Fitting an antibody Fv to a YbaB/EbfC family protein

How does an antibody grip a surface that offers so few large side chains? This site, on a YbaB/EbfC family DNA-binding protein from Mycobacteriales, is rich in glycine, alanine and serine, with scattered charges and hydrophobic patches across its strands, loops and helices. A binder must combine close packing with well-placed polar groups. All structures and binding outcomes here come from computation, and none has been measured.

Target: MTEPAHFAGAAVSRSGLISVETTETGLPLSISVDPSELGRDPEQLARDIVRLCRQAANRAKLMRRAALTEVGVGEDIMKRLGLPTADAVALQEAAEEDEIGYDPGSWLRTAYE

Starting Fv: VH: EVQLVESGGGLIQPGGSLRLSCAASGLTIQIYDMHWVRQAPGKGLEWVSVLQVLGSTYYADSVKGRFTISRNNSKNTLYLQMNSLRAEDTAIYYCARLKGVPGHSWGQGTLVTVSS VL: DIQMTQSPSSVSASVGDRVTITCRASQGIDNYLAWYQQKPGKAPQLLIYAASRLQSGVPPRFSGSGSGTDFTLTITSLQPEDFASYYCQQYYSRTSYTFGGGTKVEIK

Predicted complex (target, then binder):
Amino acid sequence: MTEPAHFAGAAVSRSGLISVETTETGLPLSISVDPSELGRDPEQLARDIVRLCRQAANRAKLMRRAALTEVGVGEDIMKRLGLPTADAVALQEAAEEDEIGYDPGSWLRTAYE
Amino acid sequence: EVQLVESGGGLIQPGGSLRLSCAASGLTIQIYDMHWVRQAPGKGLEWVSVLQVLGSTYYADSVKGRFTISRNNSKNTLYLQMNSLRAEDTAIYYCARLKGVPGHSWGQGTLVTVSS
Amino acid sequence: DIQMTQSPSSVSASVGDRVTITCRASQGIDNYLAWYQQKPGKAPQLLIYAASRLQSGVPPRFSGSGSGTDFTLTITSLQPEDFASYYCQQYYSRTSYTFGGGTKVEIK
């Protein structure tokens, strides 16, 4: 009863121009888009929003994982609940950011350069 | 309404330690990157540290090895543990969220004075 | 770290003047640049993000321009409440969020 509260997560685009919050399942709770993004290719904007929603959902699952760890839930149960580890989420997010390629000097550039 | 309230500043001798706290309301700090920024009296803003959502921490070179950023999720509170303090660490310390639409937020700051 | 070089360090100006502040990054940062205003005894407040987008509630006399390495903040008709310090800040790096050295705008 307590409260297995709904856990929410958030993600923000690198420019800060798109922000999302979602539930653990990816249901959008809010999507904020700066008007300058509305001049972009709509398909690319849509793909960015989907990527951010996936990131937010995974981050919400990490909040649930942390709450369950606090009460002693073991890793086997975490796997059955579909809760990713922080390392797995970090690897997924890094792979998604490599396709954008905007870090100075240490990253591969995307074909869009 | 988002509020960030820093505390824990004070007067300390060189070599000492302090822990700063930033209590947040209206914002769940676990789901955003959170920062400390400092400002020495009469000087400009200096970025100090970030705690990223996924747990990675990064620090300015001037404080690396001496300062540690952390959070307590159940208290919705960000911390900065400052060890081996030096006179040049004298500053007002702000906690902040520095990216997003909507939502830049800064606390009011807490003063740390390091003097013999 | 990406260095941010801001100039001038101070400006003396009168109400109604145009004030221009520049910020140069040591490498390309696209448009990932913010401008902040800070009045004495107060926390900084965001004026401009993404180099040129005004934060909600910021008067239109403030404008930002530039991309890559060279950025400009302009106040087109200075008002009494604009006497403050101004800082640029890059957020291109995810691991270091460096600020420019600041520009103090003072009444002449």

H: and L: mark the antibody's heavy and light chains, and residues without a prefix belong to the target. Numbering is sequential along each chain. Each step modifies the best design so far, the incumbent, and is compared with it.

Step 1. The thing to know about H:Q30K/L:R53Y is that it greatly weakens the predicted interaction. Originally, H:Q30 packs against M63, while L:R53 touches S36 and forms a salt bridge with D34. Tyrosine cannot supply that charge, but the variant has no reliable pose, and neither substitution can be singled out.

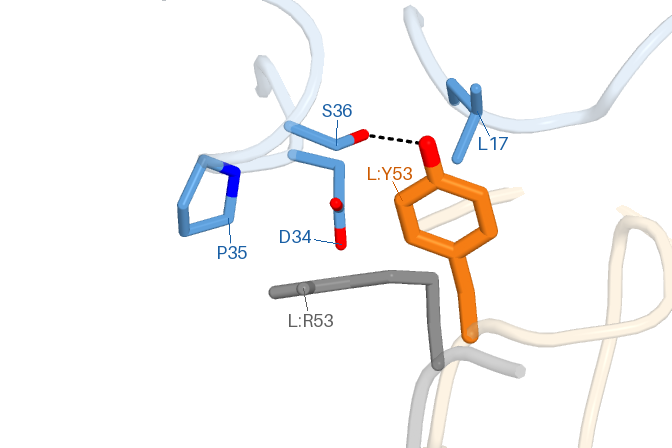
L:R53Y beside D34, P35 and S36, with the old side chain gray, the new one orange and target residues blue. Here and below, any dashes link polar atoms that lie close in one sampled model; the text counts only contacts that most of the models share.

Step 2. Here H:G100A lowers predicted binding. This CDR-H3 glycine just grazes V12, G16 and S19, and the alanine variant cannot be placed with confidence. Even a methyl group may crowd the site, or the loop may need glycine's backbone freedom.

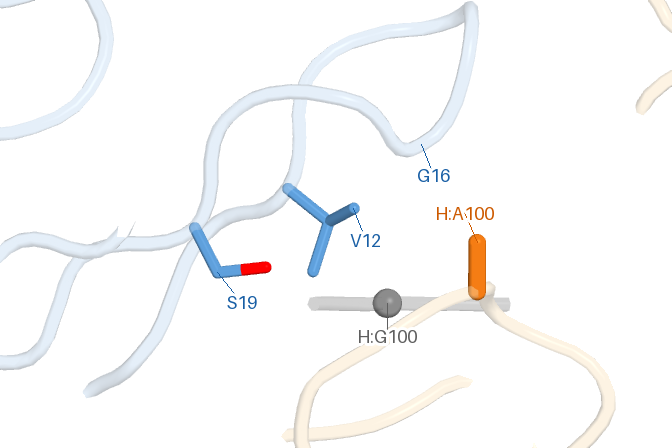
H:G100A laid onto the earlier design's pose, near V12, G16 and S19.

Step 3. Variant L:Y32R gives a loss in predicted affinity. The CDR-L1 tyrosine rests against R14 and S15. The variant's pose is uncertain, but arginine plausibly suits a spot beside another positive charge less well than a neutral ring does. The starting design remains the incumbent.

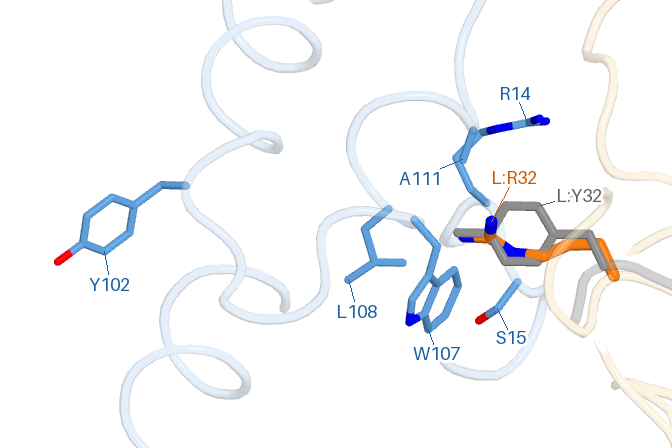
L:Y32R with nearby target residues, including R14, S15 and W107.

Step 4. Seemingly, H:I31H/L:Y32F has far higher predicted affinity, and it becomes the incumbent. In CDR-H1, histidine keeps isoleucine's packing on G9 and A10, leaves M63, and reaches A8, hydrogen bonding to its backbone. L:F32 covers R14 and S15 without the hydroxyl. Elsewhere, H:Y32 meets V12 and H:V101 gains a backbone bond with G16, while some light-chain contacts lapse, including the bond from L:Y91 to S15. Exposed backbone seems a good partner for histidine, though the credit belongs to the pair.

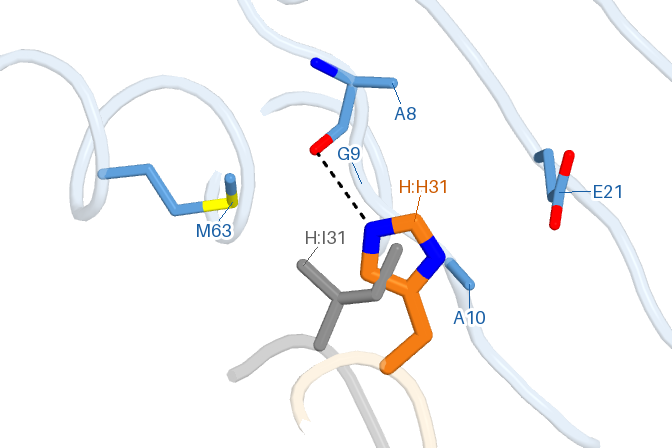
H:I31H among A8, G9, A10, E21 and M63.

Step 5. H:V101I leaves the predicted interaction about as it was. The longer CDR-H3 side chain still touches L17 and adds G16, S32 and D34. The backbone bond to S19 survives, but that with G16 goes, perhaps offsetting the extra packing. The incumbent keeps valine.

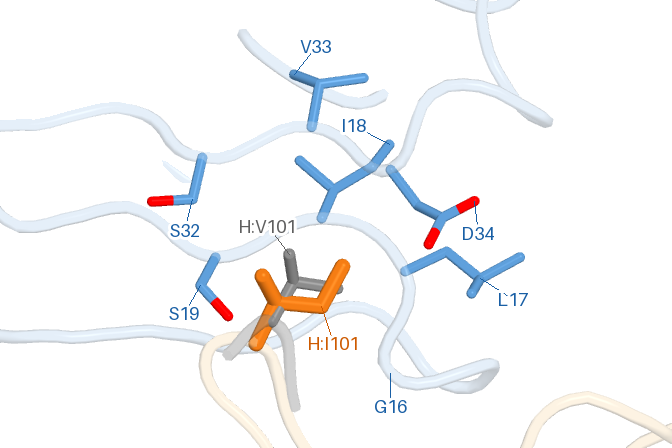
H:V101I near G16, L17, S19, S32 and D34.

Step 6. Here H:K99E reduces predicted binding. The CDR-H3 lysine lies against G16 and hydrogen bonds to the backbone of R14. Glutamate makes no lasting contact, and H:V101 loses its bond to S19. A carboxylate cannot donate to a backbone carbonyl as lysine can, which may explain the decline.

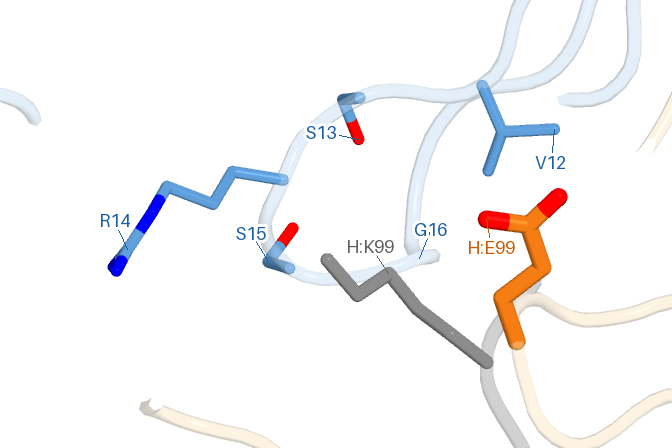
H:K99E beside the target segment from V12 to G16.

Step 7. Variant H:K99T also shows a predicted affinity loss. Threonine likewise fails to hold the target, so avoiding negative charge is not enough. The position apparently needs lysine's reach as well as a hydrogen bond donor.

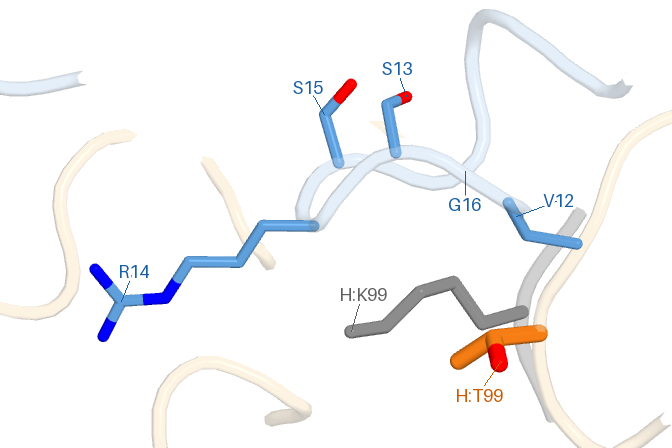
H:K99T with V12, S13, R14, S15 and G16.

Step 8. For H:H31L/L:Y92I, modelled affinity appears lower than the incumbent's. Leucine returns to the G9, A10 and M63 packing of the original isoleucine and cannot bond to A8. In CDR-L3, L:I92 touches W107 but drops the backbone bond to R14, and L:R94 loses its salt bridge with E97. Trading polar contacts for hydrophobic ones may be costly at either position.

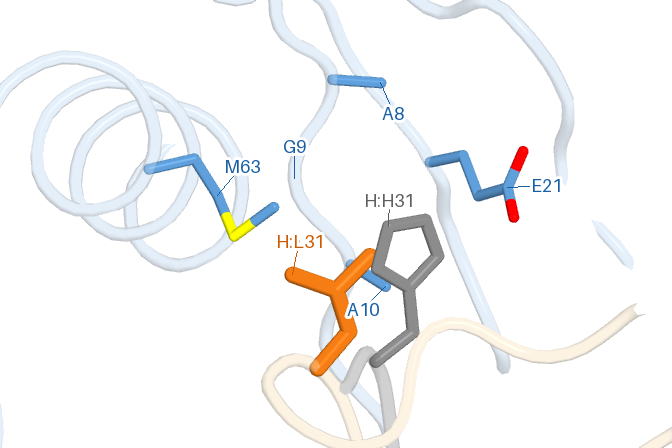
H:H31L near A8, G9, A10 and M63.

Step 9. The thing to know about L:F32R is that it sharply weakens the predicted interaction. Arginine packs on R14 and S15 as phenylalanine does, but brings its positive charge close to that of R14. This supports the repulsion suspected in step 3.

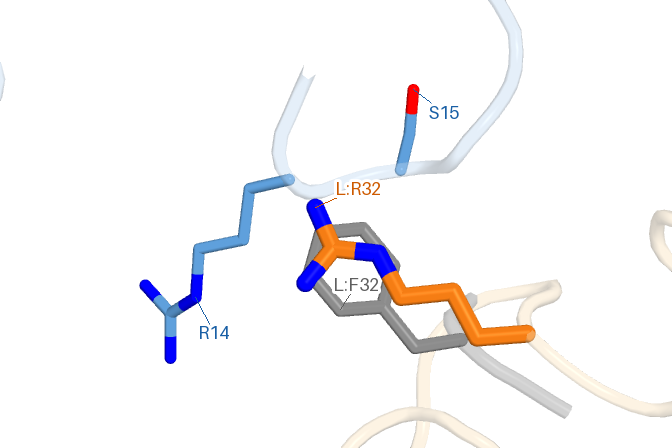
L:F32R next to R14 and S15.

Step 10. Here H:G100W/L:Y92G lowers predicted binding steeply. L:G92 preserves the backbone bond to R14, while the tryptophan only brushes S15. The antibody shifts, breaking the bonds from H:K99 to R14 and from H:V101 to S19. Bulk at H:100 is the likelier cause, although the pair does not isolate it.

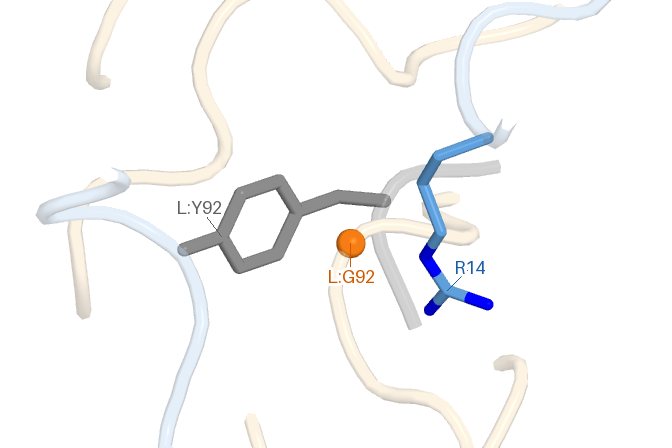
L:Y92G next to R14.

Step 11. Variant H:V101T/L:R94Y comes with a loss in predicted affinity. Threonine retains valine's contacts and adds a hydrogen bond to the G16 backbone. In CDR-L3, tyrosine packs on R14 and replaces the E97 salt bridge with a hydrogen bond. The lost charge pairing, or a polar group against L17, may outweigh these additions.

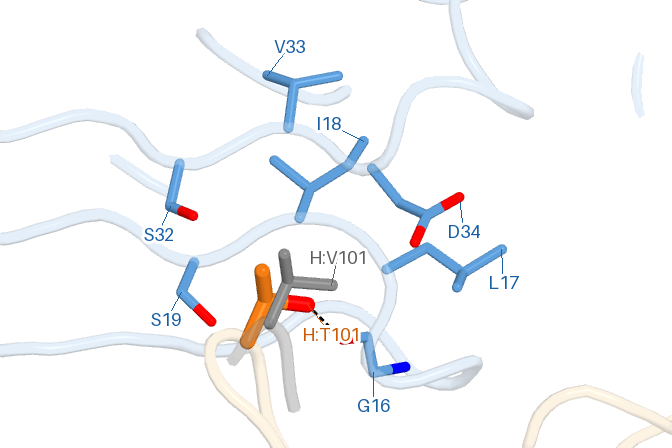
H:V101T near G16, L17 and S19.

Step 12. Seemingly, H:G100Y has much lower predicted affinity than the incumbent. The ring hardly meets S15 and G16, yet the pose moves: H:K99 releases R14 and G16, and H:Y32 leaves V12. Together with the alanine and tryptophan variants, this suggests that the loop seats best with no side chain here.

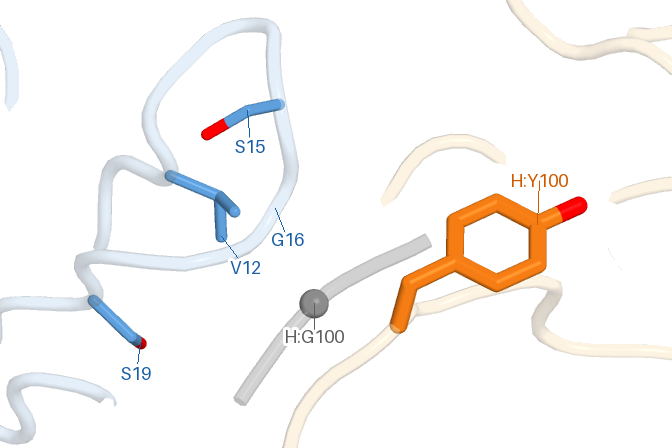
H:G100Y with V12, S15, G16 and S19.

Step 13. H:V53L/L:Y92T greatly weakens the predicted interaction. In the incumbent, the CDR-H2 valine packs against R59 and the backbone of L:Y92 bonds to R14. No dependable pose emerges for the variant, so the cause remains open.

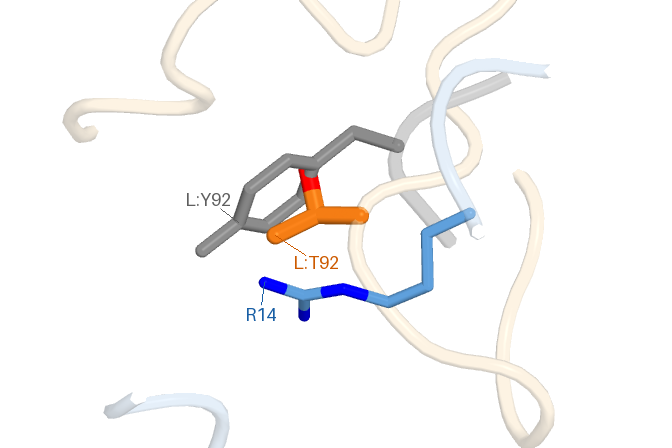
L:Y92T beside R14.

Step 14. Here H:V101I/L:Y91D raises predicted binding and becomes the incumbent. Isoleucine keeps the G16 backbone bond and L17 packing, though the S19 bond is absent in this model. L:Y91 only skims S15, and aspartate makes no persistent contact. Since H:V101I alone is neutral in step 5, the gain probably comes from L:Y91D or the combination. The contacts do not explain it.

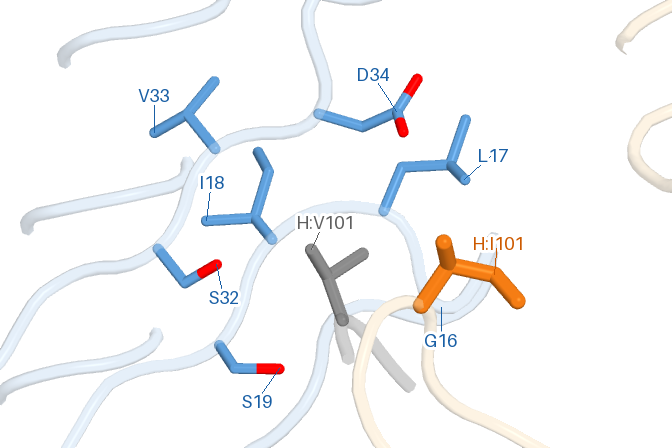
H:V101I with G16, L17, S19 and the segment from S32 to D34.

Step 15. Variant L:R53L is roughly at parity in predicted affinity and is not adopted. In this incumbent's model, the CDR-L2 arginine simply packs on S36, and leucine does the same. Its charge therefore seems dispensable in this setting.

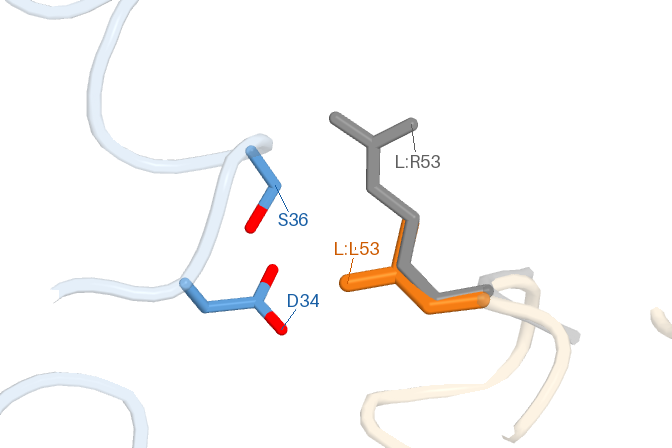
L:R53L near D34 and S36.

Step 16. For H:K99R/L:R53H, computed affinity appears far lower. H:R99 still bonds to the R14 backbone but loses lysine's packing along R14, S15 and G16. L:H53 stays on S36 and adds a hydrogen bond there. Since L:53 tolerates leucine, suspicion falls on the broad guanidinium group at H:99, though neither change is tested alone.

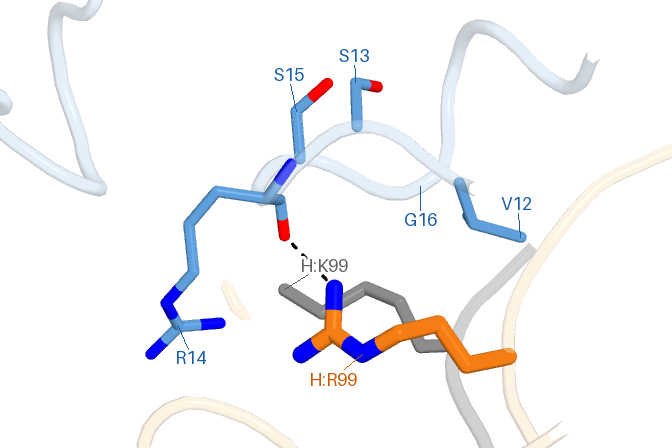
H:K99R alongside R14, S15 and G16.

Step 17. The thing to know about H:L54W is that it strengthens the predicted interaction, making this variant the incumbent. The CDR-H2 leucine touches V89, A90 and E93. Tryptophan keeps these, extends to R59 and L62, and hydrogen bonds to E93. A broad ring with an NH donor seems well matched to this helical patch, which combines hydrophobic surface with an acid. Nearby, H:H31 exchanges its A8 bond for bonds to A10 and R59.

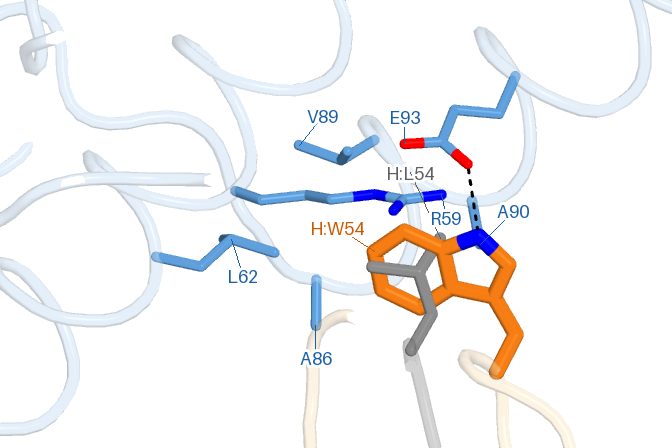
H:L54W among R59, L62, V89, A90 and E93.

Step 18. Here H:I101V/L:F32R lowers predicted binding. Valine retains the backbone bonds to G16 and S19 and touches I18, but no longer reaches V33 or D34. L:R32 packs on S15 like phenylalanine and adds a bond to its backbone. Arginine's earlier results at this position make it the likelier culprit, although no close approach to R14 appears this time.

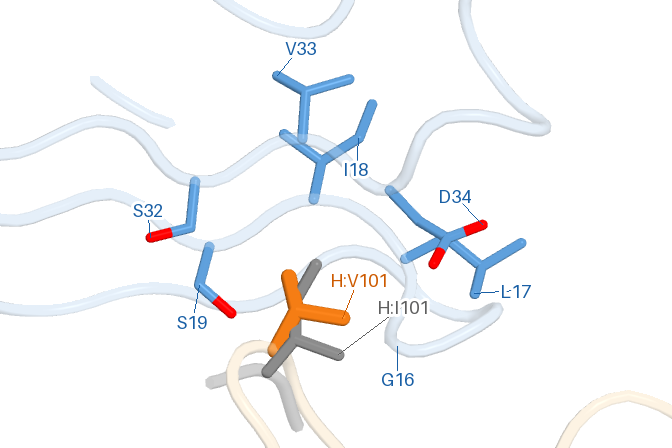
H:I101V near L17, I18, S32, V33 and D34.

The best design overall is that of step 17. It carries H:I31H/H:L54W/H:V101I/L:Y32F/L:Y91D, has a confidently modelled interface, and is predicted to bind far better than the start.

Final Fv: VH: EVQLVESGGGLIQPGGSLRLSCAASGLTIQHYDMHWVRQAPGKGLEWVSVLQVWGSTYYADSVKGRFTISRNNSKNTLYLQMNSLRAEDTAIYYCARLKGIPGHSWGQGTLVTVSS VL: DIQMTQSPSSVSASVGDRVTITCRASQGIDNFLAWYQQKPGKAPQLLIYAASRLQSGVPPRFSGSGSGTDFTLTITSLQPEDFASYYCQQDYSRTSYTFGGGTKVEIK

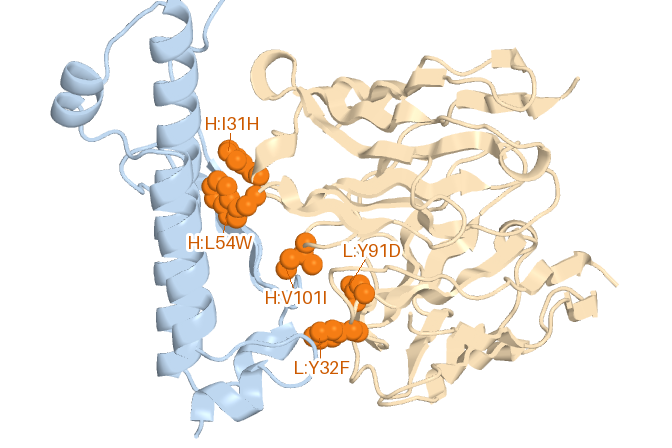
The final complex, with the target pale blue, the binder pale orange and side chains that differ from the start as orange spheres.

What does this target want? The predictions favor a CDR-H3 fitted closely to the backbone from R14 to S19. That means a long, slender lysine donor at H:99, glycine at H:100, and a branched hydrophobic residue at H:101 to cover L17. They also favor tryptophan at H:54, spanning the helical patch and bonding to E93. Histidine at H:31, against G9 and A10, and phenylalanine at L:32, against S15, are favored as a pair.

Around this core, H:Y32 packs on A10 and V12, and framework residue L:Y49 engages L17 and D34. L:R53 pairs with D34 in the final model, although leucine is tolerated there at step 15. Aspartate at L:91 accompanies a predicted gain without a lasting target contact.

The predictions argue against adding a side chain at H:100, replacing H:K99 with a short or acidic residue, and placing arginine at L:32. Every variant that changes L:Y92 also fares worse, though always alongside another substitution. In these models, an added hydrogen bond does not by itself make a better design.